On large ribosomal subunit protein bL25 from Paraburkholderia xenovorans, a stretch of beta sheet exposes a mix of nonpolar, polar and charged side chains, with loops and short helices around its rim. A 69-residue minibinder covers this surface, mainly with its second and third helices. All structures and binding outcomes here are computed predictions, not measurements.

Target sequence: MKVVAFERSLQGTGASRRLRNSGKTPGIVYGAGAETQLVELDHNALWHALKKEVFHSSILDLEVAGKSQQVLLRDVQYHPFRQLVLHVDFQRVDAKKKLHTKVPLHFLNQETNPAVKLSSAVISHVINEIEIECLPSALPEFLEVDLATIEAGHSVHAKDIKLPAGVTLVAHVEAENPVIAAATIPAGAIAEGEAAAAEGEGETPAA

Starting binder: GYYEYFDYREMERELREIERRLKYLDPYQREYIEKHIRRLRRDAGYGYPAEYIYDTFEMIKVLFEDWLN

Here is the predicted structure of the unmutated complex.
Amino acid sequence: MKVVAFERSLQGTGASRRLRNSGKTPGIVYGAGAETQLVELDHNALWHALKKEVFHSSILDLEVAGKSQQVLLRDVQYHPFRQLVLHVDFQRVDAKKKLHTKVPLHFLNQETNPAVKLSSAVISHVINEIEIECLPSALPEFLEVDLATIEAGHSVHAKDIKLPAGVTLVAHVEAENPVIAAATIPAGAIAEGEAAAAEGEGETPAA
Amino acid sequence: GYYEYFDYREMERELREIERRLKYLDPYQREYIEKHIRRLRRDAGYGYPAEYIYDTFEMIKVLFEDWLN
């Protein structure tokens, strides 16, 4: 996916506000041993690109002053209550080095889950993206989490995700092993079926 | 690479100096820098590669100086 940016020489809070008033978004490009660049992007083009899931989770072709480079979208600062991007961070990609980034989770087959169909269980998606580490060539656009067999009162954790070859969870995610999805039975539904929450072994996630 | 020369204690001193000067930034800028510093400290504590820590730290400094001007 191609992104066009321009170098900017003006710095400071006032310059950034004037850029935004003129329909531009200030940004920064850093990493891979090259000098950090201050850039600006067209706000409307950026706003629409940011709505696309793949813009957040794939390697981008960033053009600055006619020169293209491979980057990841590292972070975005949104205005809390206006449709406005305040700042964007791009990190340069080195094809020979592992990167880490957040990728979206796609939850599958929950409609066919027996606990949902027969016991009226509700599946909560606690985490919708997760941070992974891989070489750029192994970067997936998303990860699939199959919910067909999760039982009421049980949870799926980060380590339960089936990762593609070359992909691992980042160190802090591995250590924390957070809950990514949980199945529970609403109180009114317990009277119709077994108490699925009778799993008293403490399957409650520590997240 | 020059990452073997990277001193994590010196980084921490510089981060504390940045944090002391965050009061000169607007609230949105301050929150954004604070988020990056928290993430950097977390990642350093988990033993992320020194190159990644260095690159992120340098980005924070450039961003802070940009906004301070």

Each mutant is built on the current lead, the best design so far, and compared with it. Substitutions are always in the binder.

## Mutant 1: D26A and Y46Q

The binder's Asp26, in a loop, grazes target Thr13, while Tyr46 on helix 2 rests against target Ala171 and His172. The predicted consequence of D26A and Y46Q for complex formation is a loss.

Ala26 has no lasting partner, and Gln46 keeps only target His172. Binder Arg39 also loses its salt bridge to target Asp75. Removing the aromatic ring may be costly, but the substitutions cannot be judged separately.

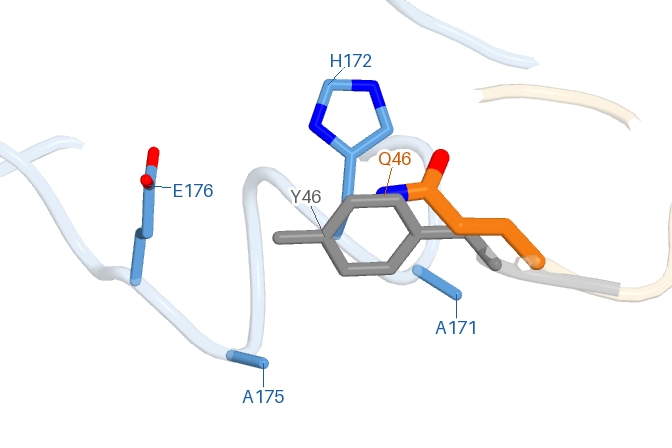
Y46Q near target Ala171, His172, Ala175 and Glu176, with the old side chain in gray, the new one in orange and target residues in blue. These views use one predicted model apiece and draw its polar contacts as dashes; only those that persist from model to model count as bonds in the text.

## Mutant 2: H36F and R39M

On binder helix 2, His36 lies against target Asp75 and hydrogen-bonds to target Asp89, while Arg39 pairs with that same Asp75. Carrying H36F and R39M, the binder is severely impaired in predicted binding.

It can no longer be placed reliably on the target. Presumably, nonpolar side chains leave the target's carboxylates without the partners they need when shielded from water.

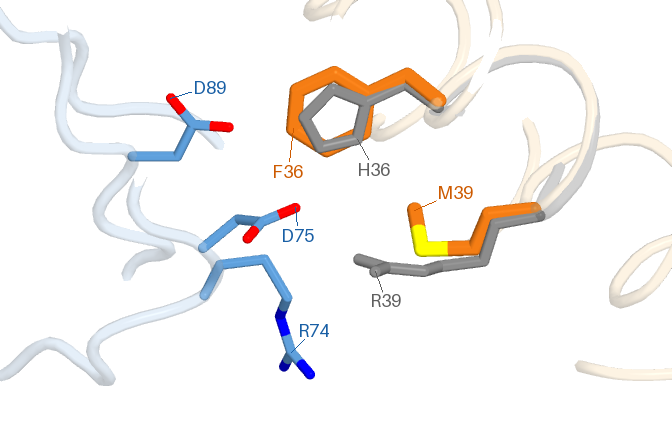
H36F and R39M, laid onto the earlier design's pose, beside target Arg74, Asp75 and Asp89.

## Mutant 3: W67T

Trp67, near the end of binder helix 3, leans on target His87, and its backbone hydrogen-bonds to target Thr13. For W67T, the computed binding verdict is strongly unfavorable.

The binder shifts to another pose, where Thr67 only brushes target Phe81. A small, branched side chain probably offers too little surface to hold this end of the helix in place.

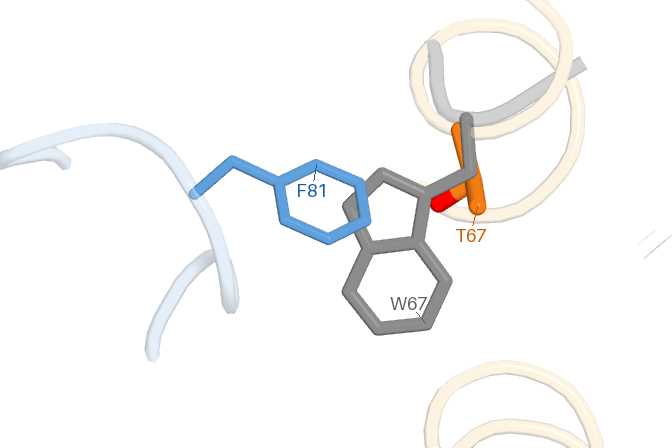
W67T near target Phe81, with the old binder laid onto the new pose.

## Mutant 4: T56Y

Thr56 on binder helix 3 scarcely reaches target Tyr30. In the modelled complex, T56Y is an affinity-enhancing change.

Tyr56 settles against target Tyr30, likely because its longer, aromatic side chain spans a gap that threonine leaves open. This mutant becomes the current lead.

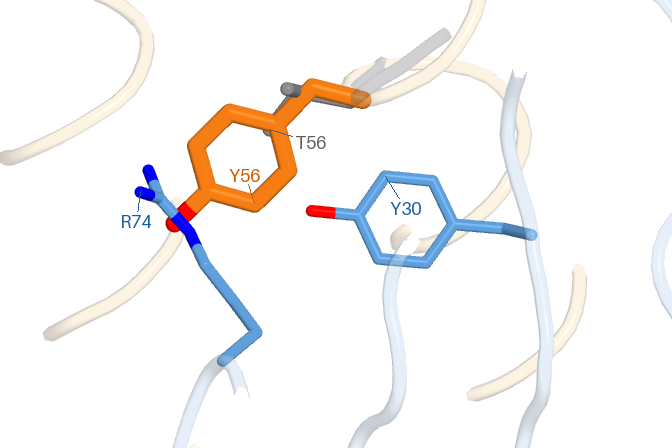
T56Y beside target Tyr30 and Arg74.

## Mutant 5: R39D and Y56D

The binder's Arg39 forms a salt bridge with target Asp75, and its Tyr56 sits against target Tyr30. With the current lead as the baseline, R39D and Y56D sharply lower predicted affinity.

Asp39 makes no stable contact. Asp56 hydrogen-bonds to target Tyr30 and pairs with target Arg74, but these gains apparently cannot repay the lost ring packing and the charge reversal near target Asp75. A new salt bridge need not mean a better interface.

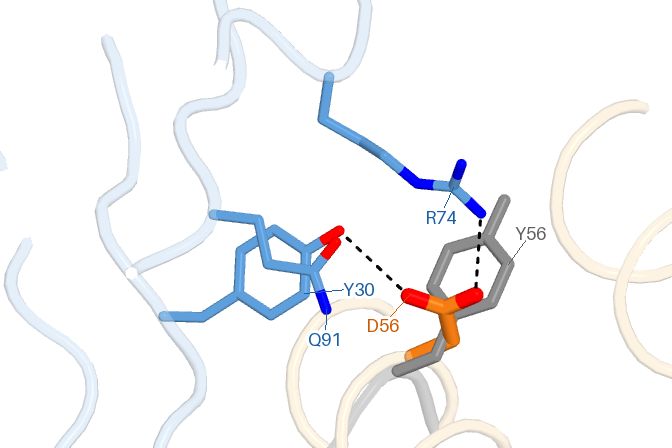
Y56D among target Tyr30, Arg74 and Gln91.

## Mutant 6: H36K and P49E

The binder's His36 touches target Asp75 and Asp89, whereas its loop residue Pro49 has no regular partner. For complex formation, H36K with P49E brings a predicted gain.

Lys36 forms salt bridges with both aspartates, and Glu49 just reaches target Lys98. Elsewhere, binder Tyr48 gains a hydrogen bond to target Glu131, and binder Arg39 releases target Asp75. Lysine's dependable positive charge plausibly suits this patch better than a mostly neutral histidine, though P49E may contribute. Both substitutions carry forward.

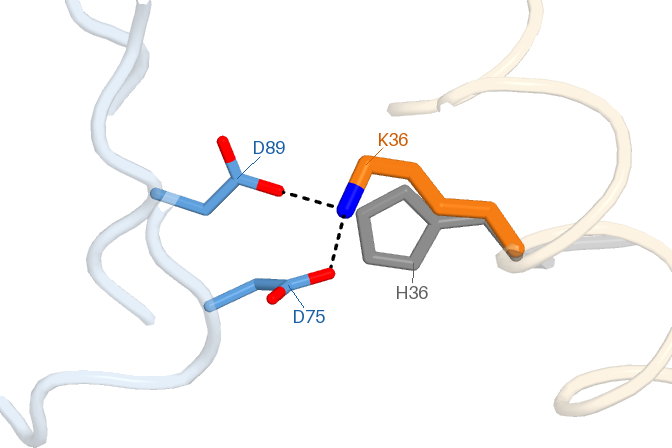
H36K facing target Asp75 and Asp89.

## Mutant 7: Y46H and Y56F

Binder Tyr46 contacts target His172, and binder Tyr56 contacts target Tyr30. Carrying Y46H and Y56F, the binder is essentially unchanged in predicted binding.

His46 still meets target His172, now joined by binder Tyr48, while Phe56 only skims target Tyr30. Keeping rings at both positions may preserve enough of the fit. The current lead stays.

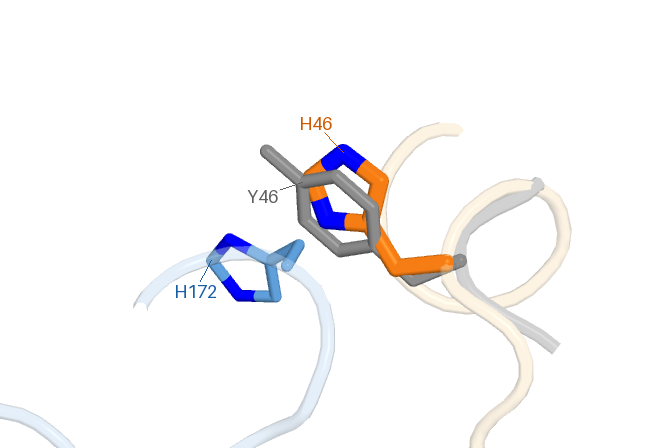
Y46H next to target His172.

## Mutant 8: Y32W

Tyr32 on binder helix 2 lies across target Asp75, Val76, Gln77, His87 and Asp89, hydrogen-bonding to the last. Looking at Y32W, the computed binding verdict is about neutral.

Trp32 keeps target Asp75, Val76 and Gln77 but gives up the rest. Its broader ring may compensate for the missing hydrogen bond. The substitution is not kept.

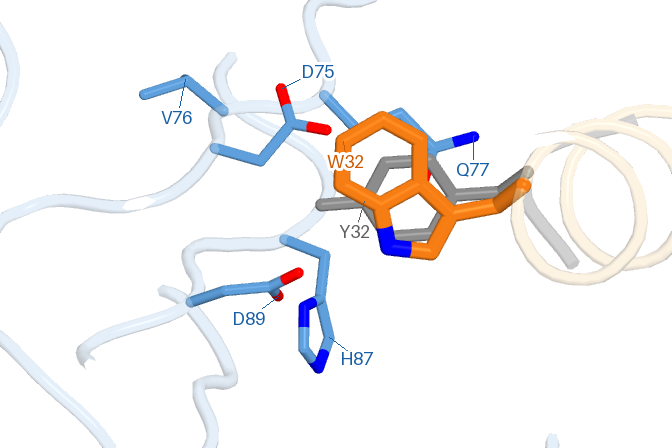
Y32W with target Asp75, Val76, Gln77, His87 and Asp89.

## Mutant 9: D26E and K36E

The binder's Asp26 lightly touches target Thr13, and its Lys36 bridges target Asp75 and Asp89. In the modelled complex, D26E with K36E is an affinity-reducing change.

Glu26 finds a salt bridge to target Arg17, but Glu36 puts a negative charge beside both aspartates, and binder Tyr32 loses some packing. Repulsion at the acidic patch is the likeliest cause.

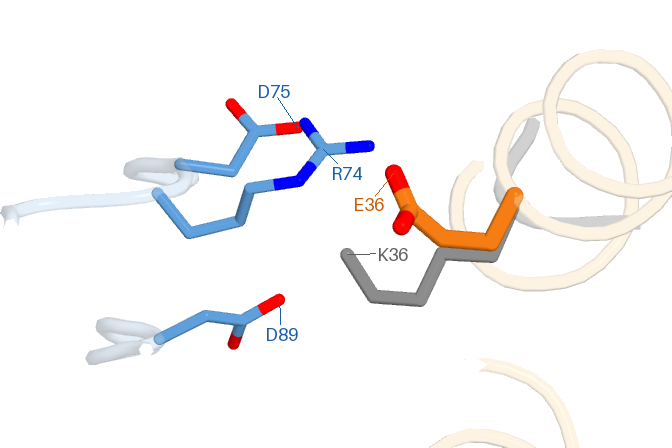
K36E near target Arg74, Asp75 and Asp89.

## Mutant 10: Y52D and W67Y

On binder helix 3, Tyr52 rests against target Gln91 and His100. Trp67 contacts target His87 and, through its backbone, target Thr13. Relative to the current lead, Y52D and W67Y raise predicted affinity.

Asp52 has no persistent contact, and Tyr67 retains target His87 without the backbone hydrogen bond. Binder Val62 and Asp66 pick up target Leu38 and Leu10, respectively, while some other contacts disappear. Helix 3 may sit better, but the contacts do not clearly explain the gain. Both substitutions join the current lead.

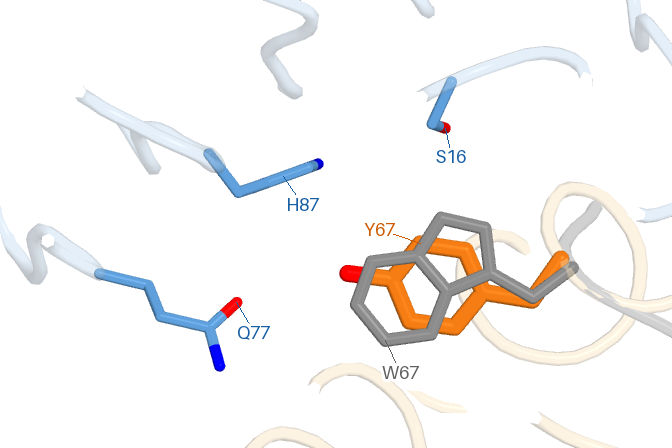
W67Y with target Ser16, Gln77 and His87.

## Mutant 11: Y28R and Y32R

Tyr28 on binder helix 2 covers target Pro80 and Leu86, with a backbone hydrogen bond to target Gln77. A turn away, Tyr32 spans target Asp75, Gln77, His87 and Asp89. The expected effect of Y28R and Y32R on complex formation is a loss.

Arg32 pairs with both aspartates, but Arg28 makes only glancing contact, and binder Lys35 loses its salt bridge to target Asp75. Lost nonpolar packing and crowding of positive charges could each play a part.

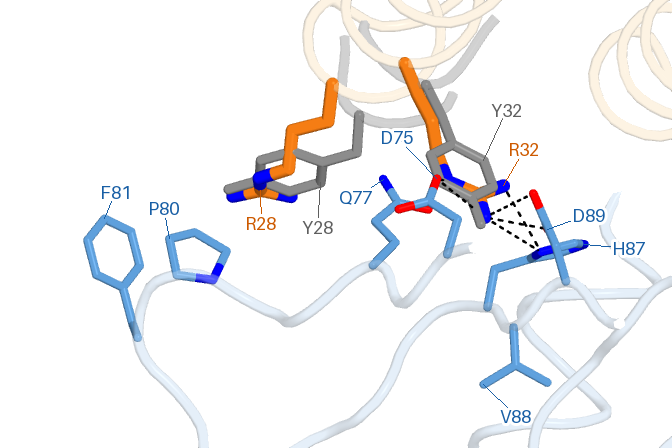
Y28R and Y32R amid target Asp75, Gln77, Pro80, His87 and Asp89.

## Mutant 12: E65A

Glu65 on binder helix 3 only grazes target Leu10. With E65A, the binder's predicted binding is much like the current lead's.

Ala65 touches that leucine just as lightly, suggesting that this side chain contributes little. The current lead keeps Glu65.

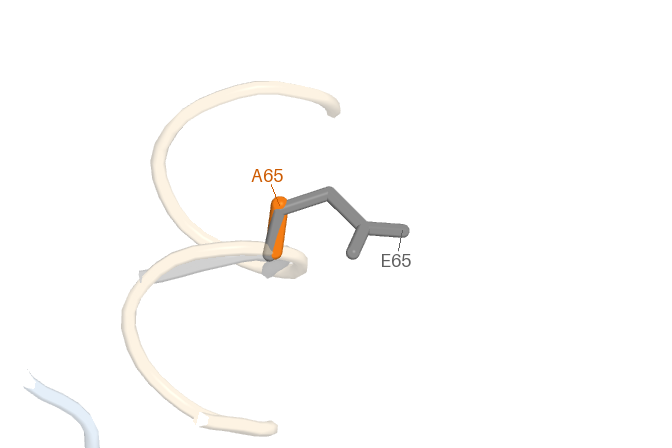
E65A, with no target residue close enough to be drawn.

## Mutant 13: D66G

Asp66 on binder helix 3 forms a salt bridge with target Arg8 and nestles against target Leu10 and Leu38. For D66G, the predicted binding verdict is unfavorable.

Gly66 merely brushes target Gly12, and binder Glu51 loses its salt bridge to target Lys97. The missing side chain probably explains the decline, and glycine's flexibility may also loosen the helix.

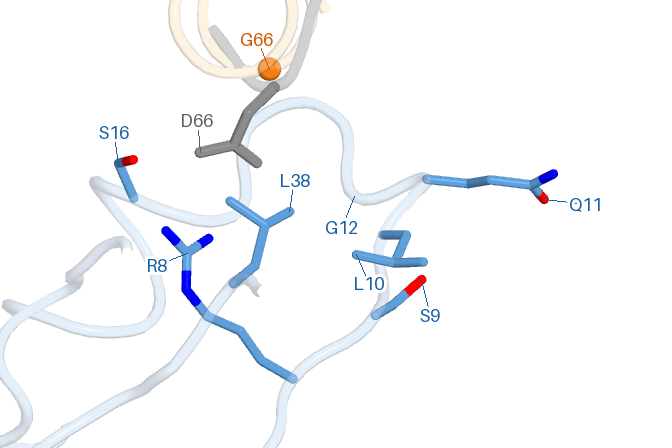
D66G beside target Arg8, Leu10, Gly12 and Leu38.

## Mutant 14: D26S and Y56F

In the current lead, Asp26 pairs with target Arg17, and Tyr56 lies against target Tyr30. In the modelled complex, D26S with Y56F is a roughly affinity-neutral change.

Ser26 loses the salt bridge, while Phe56 maintains the ring contact. This suggests that neither the loop's charge pair nor the hydroxyl at position 56 is essential. Neither substitution is adopted.

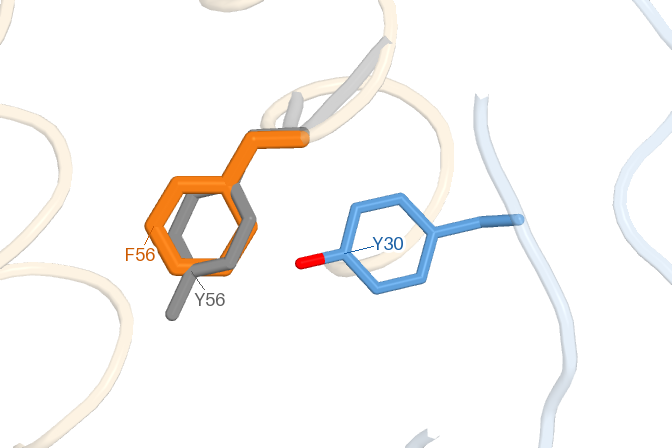
Y56F alongside target Tyr30.

## Mutant 15: Y28V and Y46D

At opposite ends of binder helix 2, Tyr28 covers target Pro80 and Leu86, and Tyr46 covers target Ala171, His172 and Ala175. Against the current lead, Y28V and Y46D lower computed affinity.

Val28 touches target Gln77 and keeps the backbone hydrogen bond to it, but misses the proline and leucine. Asp46 hardly reaches target His172. Both replacements seem too short to cover these surfaces, though their separate costs are unknown.

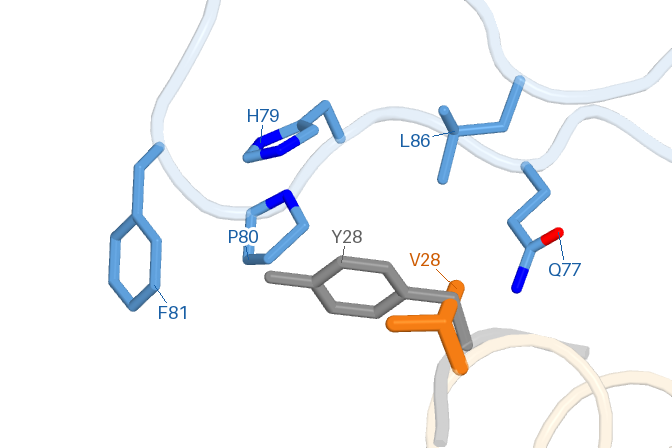
Y28V near target Gln77, His79, Pro80, Phe81 and Leu86.

## Mutant 16: K35R

Lys35 on binder helix 2 makes a salt bridge with target Asp75. K35R is predicted to make no real difference to complex formation.

Arg35 keeps the bridge and adds a hydrogen bond to the backbone of target Val76, while binder Asp66 and Tyr67 lose some packing. Either positive side chain appears to serve, and Lys35 stays.

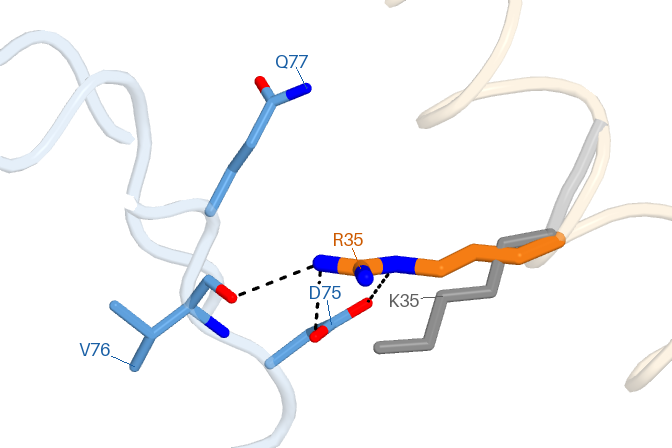
K35R with target Asp75, Val76 and Gln77.

## What this target wants

The best design overall is mutant 10, which carries H36K, P49E, Y52D, T56Y and W67Y. Its predicted binding is far better than the starting binder's, and its interface is modelled with confidence.

Final binder: GYYEYFDYREMERELREIERRLKYLDPYQREYIEKKIRRLRRDAGYGYEAEDIYDYFEMIKVLFEDYLN

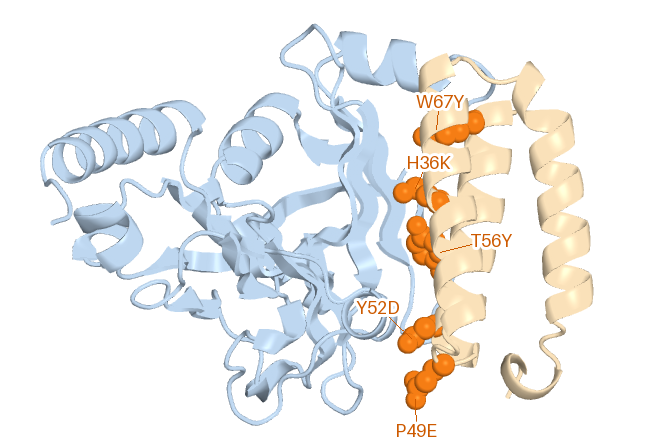
The whole final complex, with the target in pale blue, the binder in pale orange and side chains that differ from the start as orange spheres.

On binder helix 2, the predictions favor positive charge facing the target's acidic patch at Asp75 and Asp89: lysine at 36, and lysine or arginine at 35. Around these they favor rings, with tyrosine at 28 over target Pro80 and Leu86, tyrosine or tryptophan at 32, and tyrosine or histidine at 46 against target His172.

On helix 3, they favor tyrosine or phenylalanine at 56 for target Tyr30, aspartate at 66 for target Arg8, and an aromatic residue at 67 for target His87. Binder Met59, Val62 and Leu63 supply nonpolar contact in between, although no mutant tests them. Binder positions 26 and 65 appear tolerant.

The predictions argue against acidic or nonpolar replacements at binder positions 36 and 39, glycine at 66, and small side chains or arginine where the rings at 28, 32, 46, 56 and 67 sit. Several of these lessons rest on paired substitutions, and not every ring is needed, as Y52D shows. The clearest single-substitution evidence favors a ring at 56, aspartate over glycine at 66, and aromatic bulk at 67.